A phenylalanine on one of the target's helices sits at the middle of the site we are looking at. To one side runs a hydrophobic helical face with a lysine near its end, and to the other lie strands that present a glutamate, a tyrosine and a histidine. The target is a DNA/RNA non-specific endonuclease from Chitinophagaceae, and our binder is a 66-residue miniprotein that meets it with two helices. Every structure and binding effect here comes from computed models of the complex, and none is measured.

Here is the target: MVYMQKGVFKSASKLAIVLLAALSFQSYGQDIVKIRNQNFTSYFSKSQHLPVLVVYTLTPELFNCSKQKGESGITLGTDPQLPEFSDLKDDYNNTQFDHAQMMAPEENTCDKDAYRESYYFTNVMPMPKNLYKSLWEKLQQKEMAKAKKYKKVKVFSGTVGRNWIIGADNNIIVPEYCWKVIYIPSTDEYLCYTFHNIEPYFDKDKLELHKVDINTIESLAGVHFVNGVISASYVSPTPNN

And here is the starting binder: MSEKEKRIDELVDEAEKYMSENQAMQKDVKSRGRSRPMSPEEHQEMLQLYIKISSLLKRLRKVLAQ

Predicted starting complex, target first:
């Protein structure tokens, strides 16, 4: 078969196939809402039913106190600021995914209400159990250690793309990638990590092999950092723009 | 062919190539189970491939909107 075809427009079917597959690489939607809780701000996508970005300042006072508060019996809960998402708890049943907190409950142990808020679905993404229980938890421990050492870090946890869908009627997006940036204001350093949010196995001893440069996060997530301040299309501009 | 049509063809060919590579890598990673965790090189390669596809699709959408 002679292809007609250097310099000739490809068939409409090939373009259509590429565009259909491109839905897995969808950029972040126009339906992102900013939700502020005690210790974190979530940029939550209503159509994807998950946070695209969670931002918090972590200091030892949030988790290193004389009397720990909160614990026992708390599960994934409704954020009262988004009451229309009140029935998401069963959507994780019988899936390979767990409800992973973008800001850890262990980082919120000094205030009972903040601890409860860390279980809100506005702080939760679907994550394979082996990633959550290994590298994600180790990274959460690392940001806590950095907060103890440097007294203050700013943390950005994010999601990108779609790999899978869970929840029958709610169509919760399982992101293709999750990422985290730990910014240390006192040293002006960024510690950046990415994880392909898939099964099967992650090596729990290899956290540092998932470290990337800041440019990689910016390209992956469509965000930009200047002096520890994040900008993106869905992060509200200043009033004078 | 117009210059726009040539750009679309090039972007579609490139996107299809990298999307096929991405699908193959994802299928391979999923088939391994616990016996072969993703290496750092594989993680980086897959990540860069994802970023490249996303960039190509953004450019393709821009050309189609002209």
């Amino acid at each position: 078969m002679v292809y007609m075809q250097k310099g000739v427009f490809k068939s409409a079917s090939k373009l259509a196939i590429v565009l259909l597959a491109a839905l897995s690489f969808q950029s972040y939607g126009q339906d992102i809402v900013k939700i502020r809780n005690q210790n974190f701000t979530s940029y939550f996508s209503k159509s994807q039913h998950l946070p695209v970005l969670v931002v918090y300042t972590l200091t030892p006072e949030l988790f290193n106190c004389s009397k720990q508060k909160g614990e026992s019996g708390i599960t994934l809960g409704t954020d009262p600021q988004l009451p229309e998402f009140s029935d998401l708890k069963d959507d994780y049943n019988n899936t390979q995914f767990d409800h992973a907190q973008m800001m850890a409950p262990e980082e919120n142990t000094c205030d009972k209400d903040a601890y409860r808020e860390s279980y809100y679905f506005t702080n939760v993404m679907p994550m394979p159990k082996n990633l959550y229980k290994s590298l994600w938890e180790k990274l959460q421990q690392k940001e806590m250690a950095k907060a103890k050492k440097y007294k203050k870090v700013k943390v950005f946890s994010g999601t990108v793309g779609r790999n899978w869908i869970i929840g029958a009627d709610n169509n919760i997006i399982v992101p293709e990638y999750c990422w985290k940036v730990i910014y240390i204001p006192s040293t002006d350093e960024y510690l950046c990590y990415t994880f392909h949010n898939i099964e099967p196995y992650f090596d729990k001893d290899k956290l540092e092999l998932h470290k990337v440069d800041i440019n990689t996060i910016e390209s992956l997530a469509g965000v930009h950092f200047v002096n520890g301040v994040i900008s993106a299309s869905y992060v509200s501009p200043t009033p004078n723009n | 062919m117009s210059e726009k049509e040539k750009r679309i063809d090039e972007l579609v060919d490139e996107a299809e190539k990298y999307m096929s590579e991405n699908q193959a890598m994802q299928k391979d990673v999923k088939s391994r189970g616990r016996s072969r965790p993703m290496s750092p090189e594989e993680h980086q390669e897959m990540l860069q491939l994802y970023i490249k596809i996303s960039s190509l699709l953004k450019r393709l959408r821009k050309v189609l909107a002209q």

The binder's first helix follows the target's helical face, with Asp13 and Glu16 forming salt bridges to target Lys14. On its second helix, Tyr50, Ile53 and Leu57 gather around that phenylalanine, target Phe25. We compare each mutant with the current lead, the best design so far.

We begin with Tyr50Phe, whose predicted effect on binding is strongly unfavorable. Binder Tyr50 lies among target Phe25, Val160, Glu176, Tyr177 and Leu220. Phenylalanine keeps the ring and drops only the hydroxyl, yet the mutant cannot be placed reliably on the target. The contacts don't explain so large a change, and we keep the tyrosine.

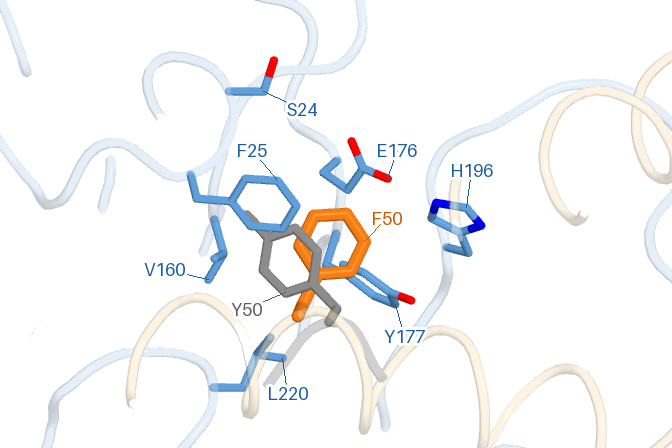
Tyr50Phe is overlaid on the earlier pose, with the old side chain gray, the new one orange, and target residues including Phe25, Glu176 and Tyr177 blue. Each close-up shows one of several predicted models, with close polar atoms joined by dashes; the text counts only contacts that most of the models share.

Introducing Ser54Gln is predicted to raise binding. The serine, on the second helix, only grazes target Phe25, while glutamine hydrogen-bonds to the backbone of target Leu220. Its extra length probably brings a polar group within reach of that partner. This mutant becomes the current lead.

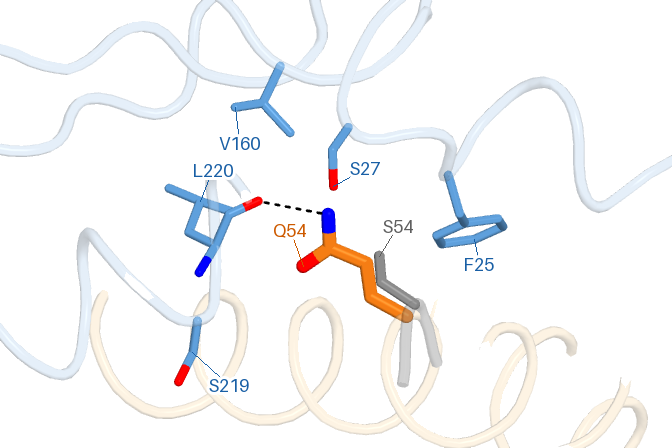
Ser54Gln is shown with target Phe25, Ser219 and Leu220.

Adding Glu5Gln/Glu16Asp to the first helix should make binding weaker. Position 5 has no lasting contact in either form. The shorter Asp16 still touches target Lys14 but loses the salt bridge. Some contacts form elsewhere, while binder Asp9 loses its hydrogen bond to target Ser11 and binder Met19 leaves target Val18 and Ala21. We can't separate the two mutations, and we keep neither.

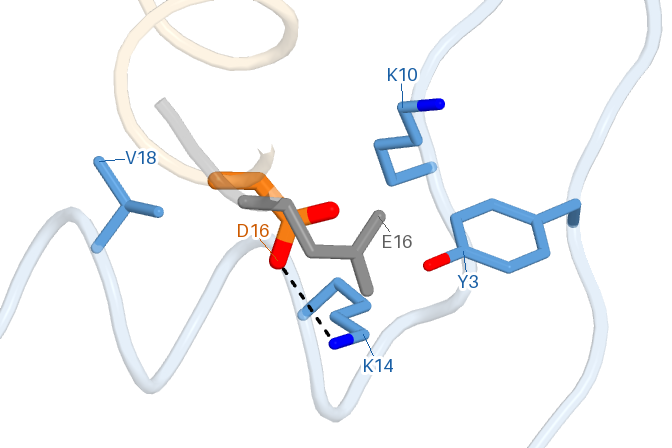
Glu16Asp is shown with target Lys10, Lys14 and Val18.

Following Leu47Met/Ile51Phe, the binder is expected to hold the target far less tightly. In the current lead, both second-helix residues rest against target Leu220, with Leu47 also against target Tyr177 and Thr216. The mutant docks differently, with Met47 on target Val52 and Leu53, and Phe51 on target Tyr43 and Ile230. Perhaps the original patch can't accommodate the longer, bulkier pair. We set both aside.

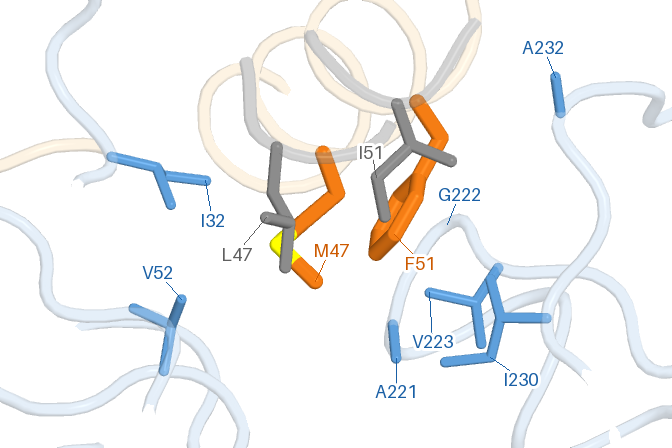
Leu47Met/Ile51Phe is shown near target Val52 and Ile230, with the old binder overlaid on the new pose.

For Gln26Lys, the computed effect on binding is favorable. This first-helix glutamine hydrogen-bonds to target Glu176 and touches target His196. Lysine gives up the histidine contact but makes a salt bridge with the glutamate, so charge pairing is the likely gain. Lys26 joins Gln54 in the current lead.

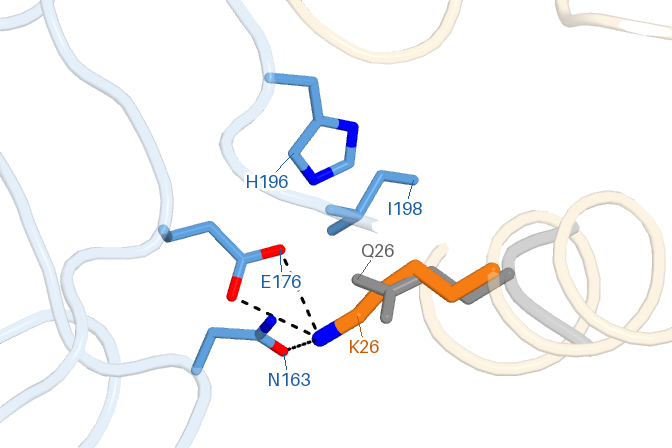
Gln26Lys is shown with target Asn163, Glu176 and His196.

Introducing His43Leu is predicted to lower binding sharply. On the second helix, His43 hydrogen-bonds to target His210 and to the backbone of target Thr194. A leucine side chain can do neither, which may be why the mutant finds no convincing placement. The histidine stays.

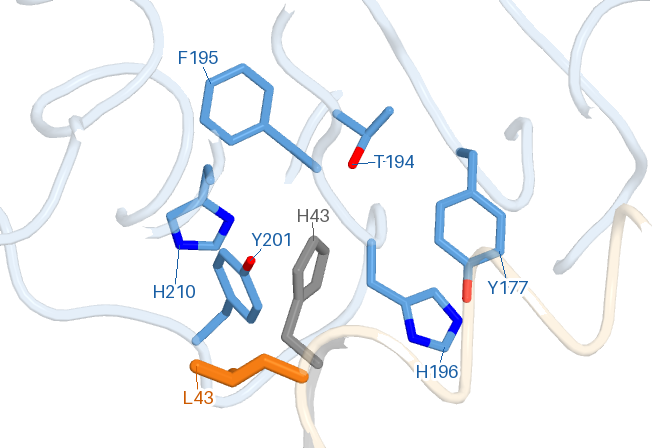
His43Leu is overlaid on the earlier pose, beside target Thr194, His196 and His210.

Adding Glu16Leu should make binding little different. The salt bridge to target Lys14 goes, but leucine lies against that lysine and reaches target Val18. Hydrophobic contact may make up for the lost charge pair, so the bridge itself looks dispensable. Without a clear gain, we keep Glu16.

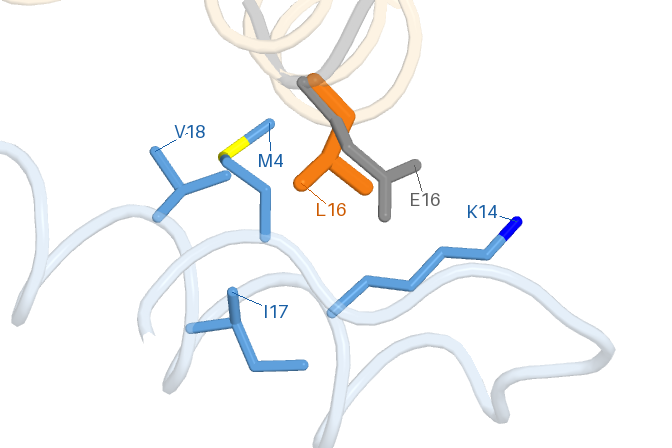
Glu16Leu is shown with target Lys14, Ile17 and Val18.

Following Leu57Ala, the modelled binder holds on less tightly. Leu57 reaches from the second helix to target Ala22 and Phe25, whereas alanine just brushes Ala22. Binder Gln54 picks up contact with Phe25, but that apparently doesn't replace the lost hydrophobic bulk. We retain the leucine.

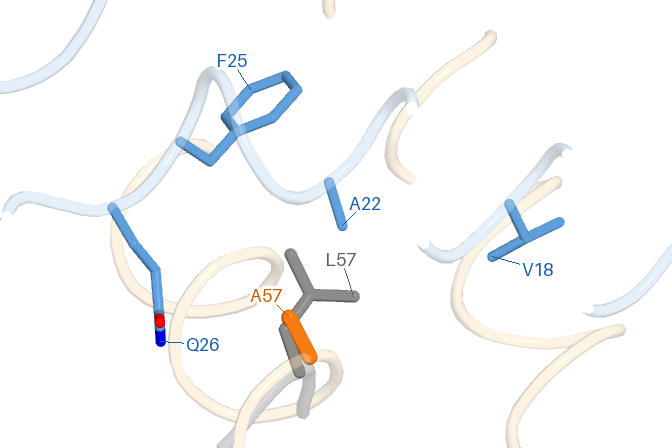
Leu57Ala is shown with target Ala22 and Phe25.

The predicted effect of Lys30Tyr/Gln44Glu on binding is roughly neutral. On the first helix, Lys30 skims target Glu199 and Pro200, while tyrosine hydrogen-bonds to target Asn163 and meets Trp164 and Ile198. On the second helix, position 44 goes from faint contact to nothing steady, and in the loop, binder Met38 loses target Tyr201. New contacts, then, need not add up to a better design, and the current lead is unchanged.

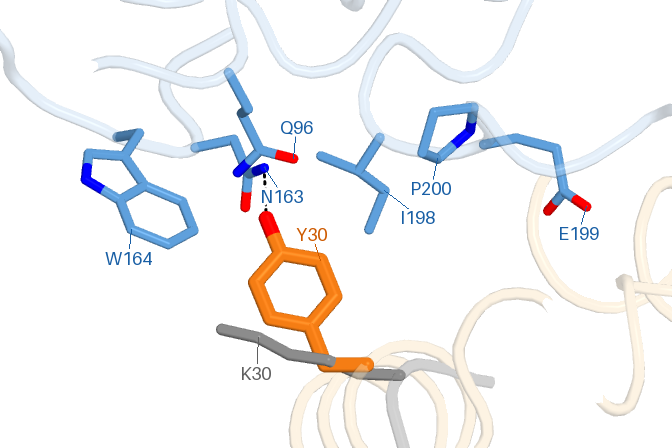
Lys30Tyr is shown with target Asn163, Trp164 and Ile198.

Introducing Val12Tyr is expected to lower binding. This first-helix valine nestles against target Lys14 and Leu15. Tyrosine meets Lys14 and Ile17 instead, the binder shifts, and its Glu16 parts from Lys14. The ring is plausibly too large for the valine's place, so Val12 remains.

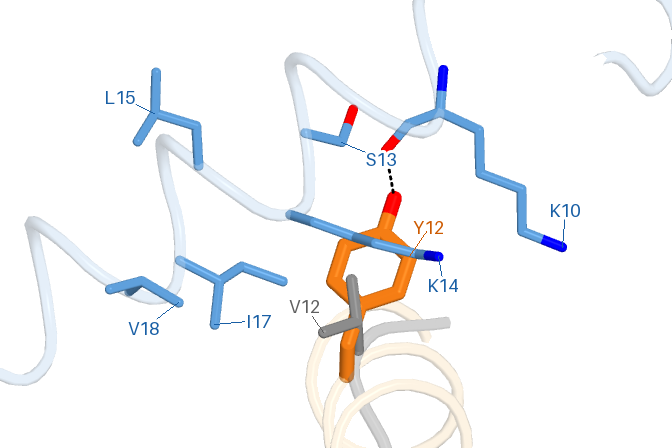
Val12Tyr is shown with target Lys14, Leu15 and Ile17.

Adding Gln23Ala should leave binding about the same. Neither side chain engages the target steadily from this first-helix position, which probably explains the indifference. Elsewhere, binder Tyr50 loses a hydrogen bond to the backbone of target Ser24, at no evident cost. We don't carry the mutation forward.

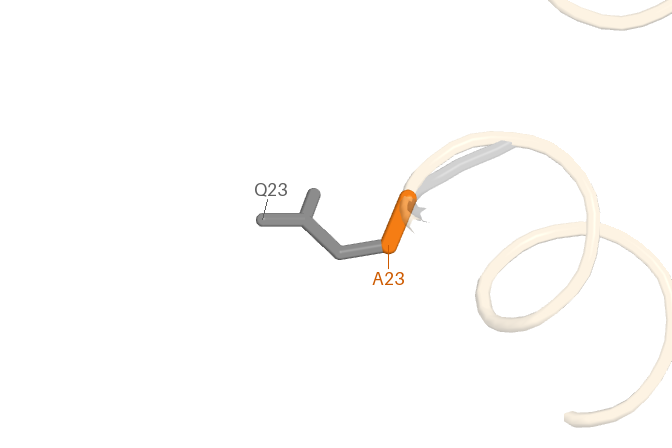
Gln23Ala is shown with no target residue near enough to draw.

Following Asn22Tyr/Pro40Ile, the binder is predicted to bind more tightly. On the first helix, Asn22 hardly reaches target Phe25. Tyrosine leans on that ring and hydrogen-bonds to target Glu176, Tyr177 and His196, a good chemical match for a spot where hydrophobic and polar surfaces meet. On the second helix, Ile40 keeps proline's contact with target Leu209 and adds His210. Either mutation could supply the gain, and both enter the current lead.

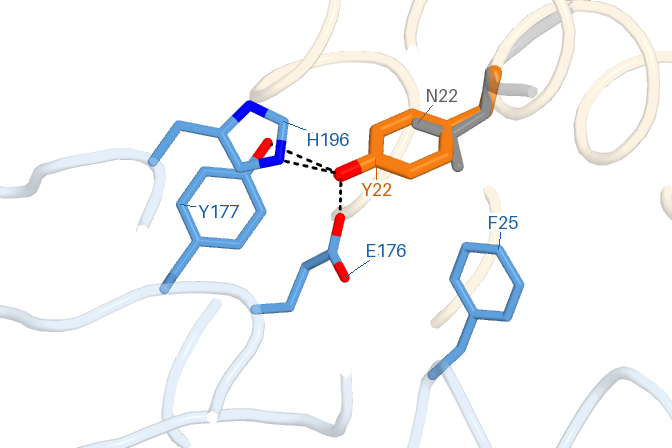
Asn22Tyr is shown with target Phe25, Glu176, Tyr177 and His196.

Now we return to Tyr50Phe, and in this background its computed effect on binding is essentially nil. The ring keeps the same neighbors and loses the hydrogen bond to the backbone of target Ser24. Remember how badly this mutation fares in the starting binder. The mutations adopted since may anchor the complex well enough to tolerate it. Tyr50 stays, as phenylalanine brings no advantage.

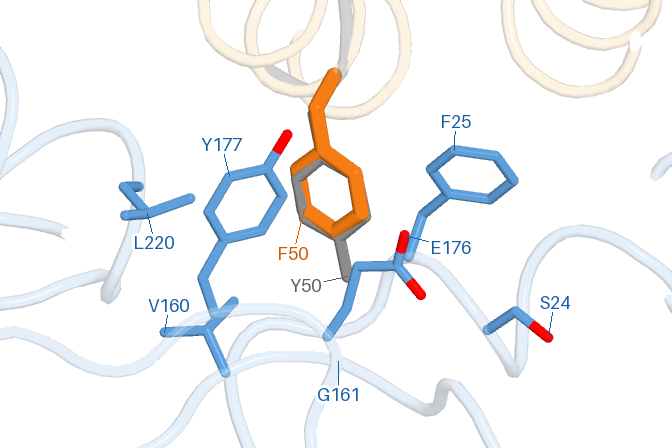
Tyr50Phe is shown with target Ser24, Phe25, Val160 and Tyr177.

Introducing Ala24Ser/Ile40Gln lowers predicted binding. Position 24, on the first helix, makes no persistent contact either way. Gln40 keeps target Leu209 but loses His210, and the binder shifts, with its Val12 moving from target Leu15 to Ile17. Losing the isoleucine is the more obvious suspect, though the pair doesn't isolate it. Neither mutation is kept.

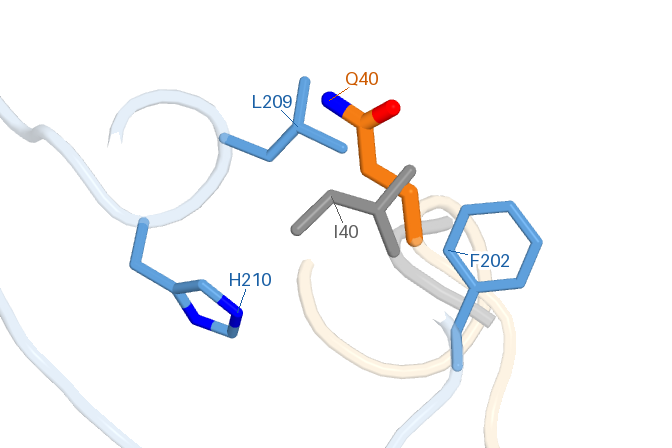
Ile40Gln is shown with target Phe202, Leu209 and His210.

Adding Arg34Glu should make no real difference to binding. This loop arginine only glances off target Pro200, and glutamate is just as loosely associated with target Tyr201. Binder Pro37 gains contact with Tyr201, but the charge at position 34 seems to matter little. The current lead stands.

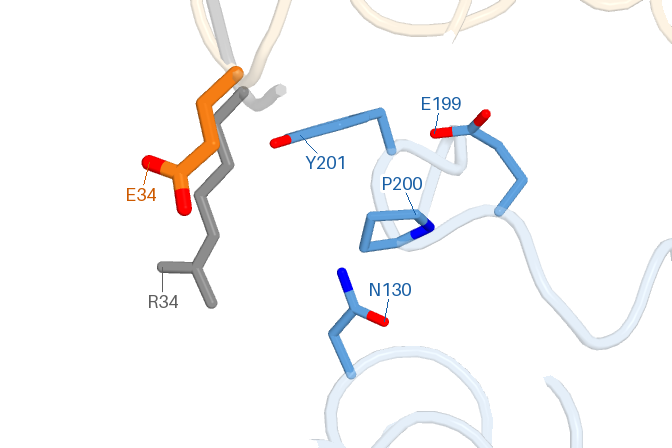
Arg34Glu is shown with target Glu199, Pro200 and Tyr201.

Our best design therefore carries Asn22Tyr/Gln26Lys/Pro40Ile/Ser54Gln. It is predicted to bind far better than the starting binder, with a confidently modelled interface.

Here is its sequence: MSEKEKRIDELVDEAEKYMSEYQAMKKDVKSRGRSRPMSIEEHQEMLQLYIKIQSLLKRLRKVLAQ

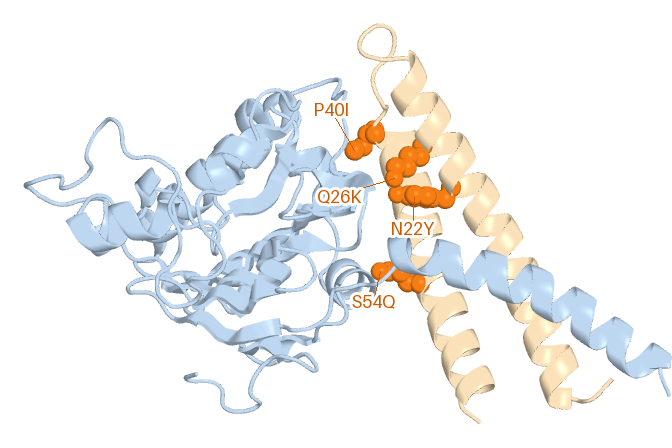
The final complex shows the target in pale blue and the binder in pale orange, with the side chains changed from the start as orange spheres.

So what does this target want? The predictions favor aromatic rings at binder positions 22 and 50 and a full-sized hydrophobic residue at 57, all around target Phe25. They favor polar groups that reach a partner: the Tyr22 hydroxyl toward the target's strands, lysine at 26 toward target Glu176, and glutamine at 54 toward the target's backbone. Along the second helix they favor histidine at 43, leucine and isoleucine at 47 and 51 against target Leu220, and isoleucine at 40, whose credit is shared with Tyr22. Position 12 does better with compact valine, while 23 and 34 tolerate the changes tried.

The predictions argue against a large ring at 12, leucine at 43, alanine at 57, and methionine and phenylalanine together at 47 and 51. They also give reason for caution with aspartate at 16 and glutamine at 40, each tested only in a pair. And they leave tyrosine as the safer choice at 50, because whether its hydroxyl can be spared depends on the rest of the binder.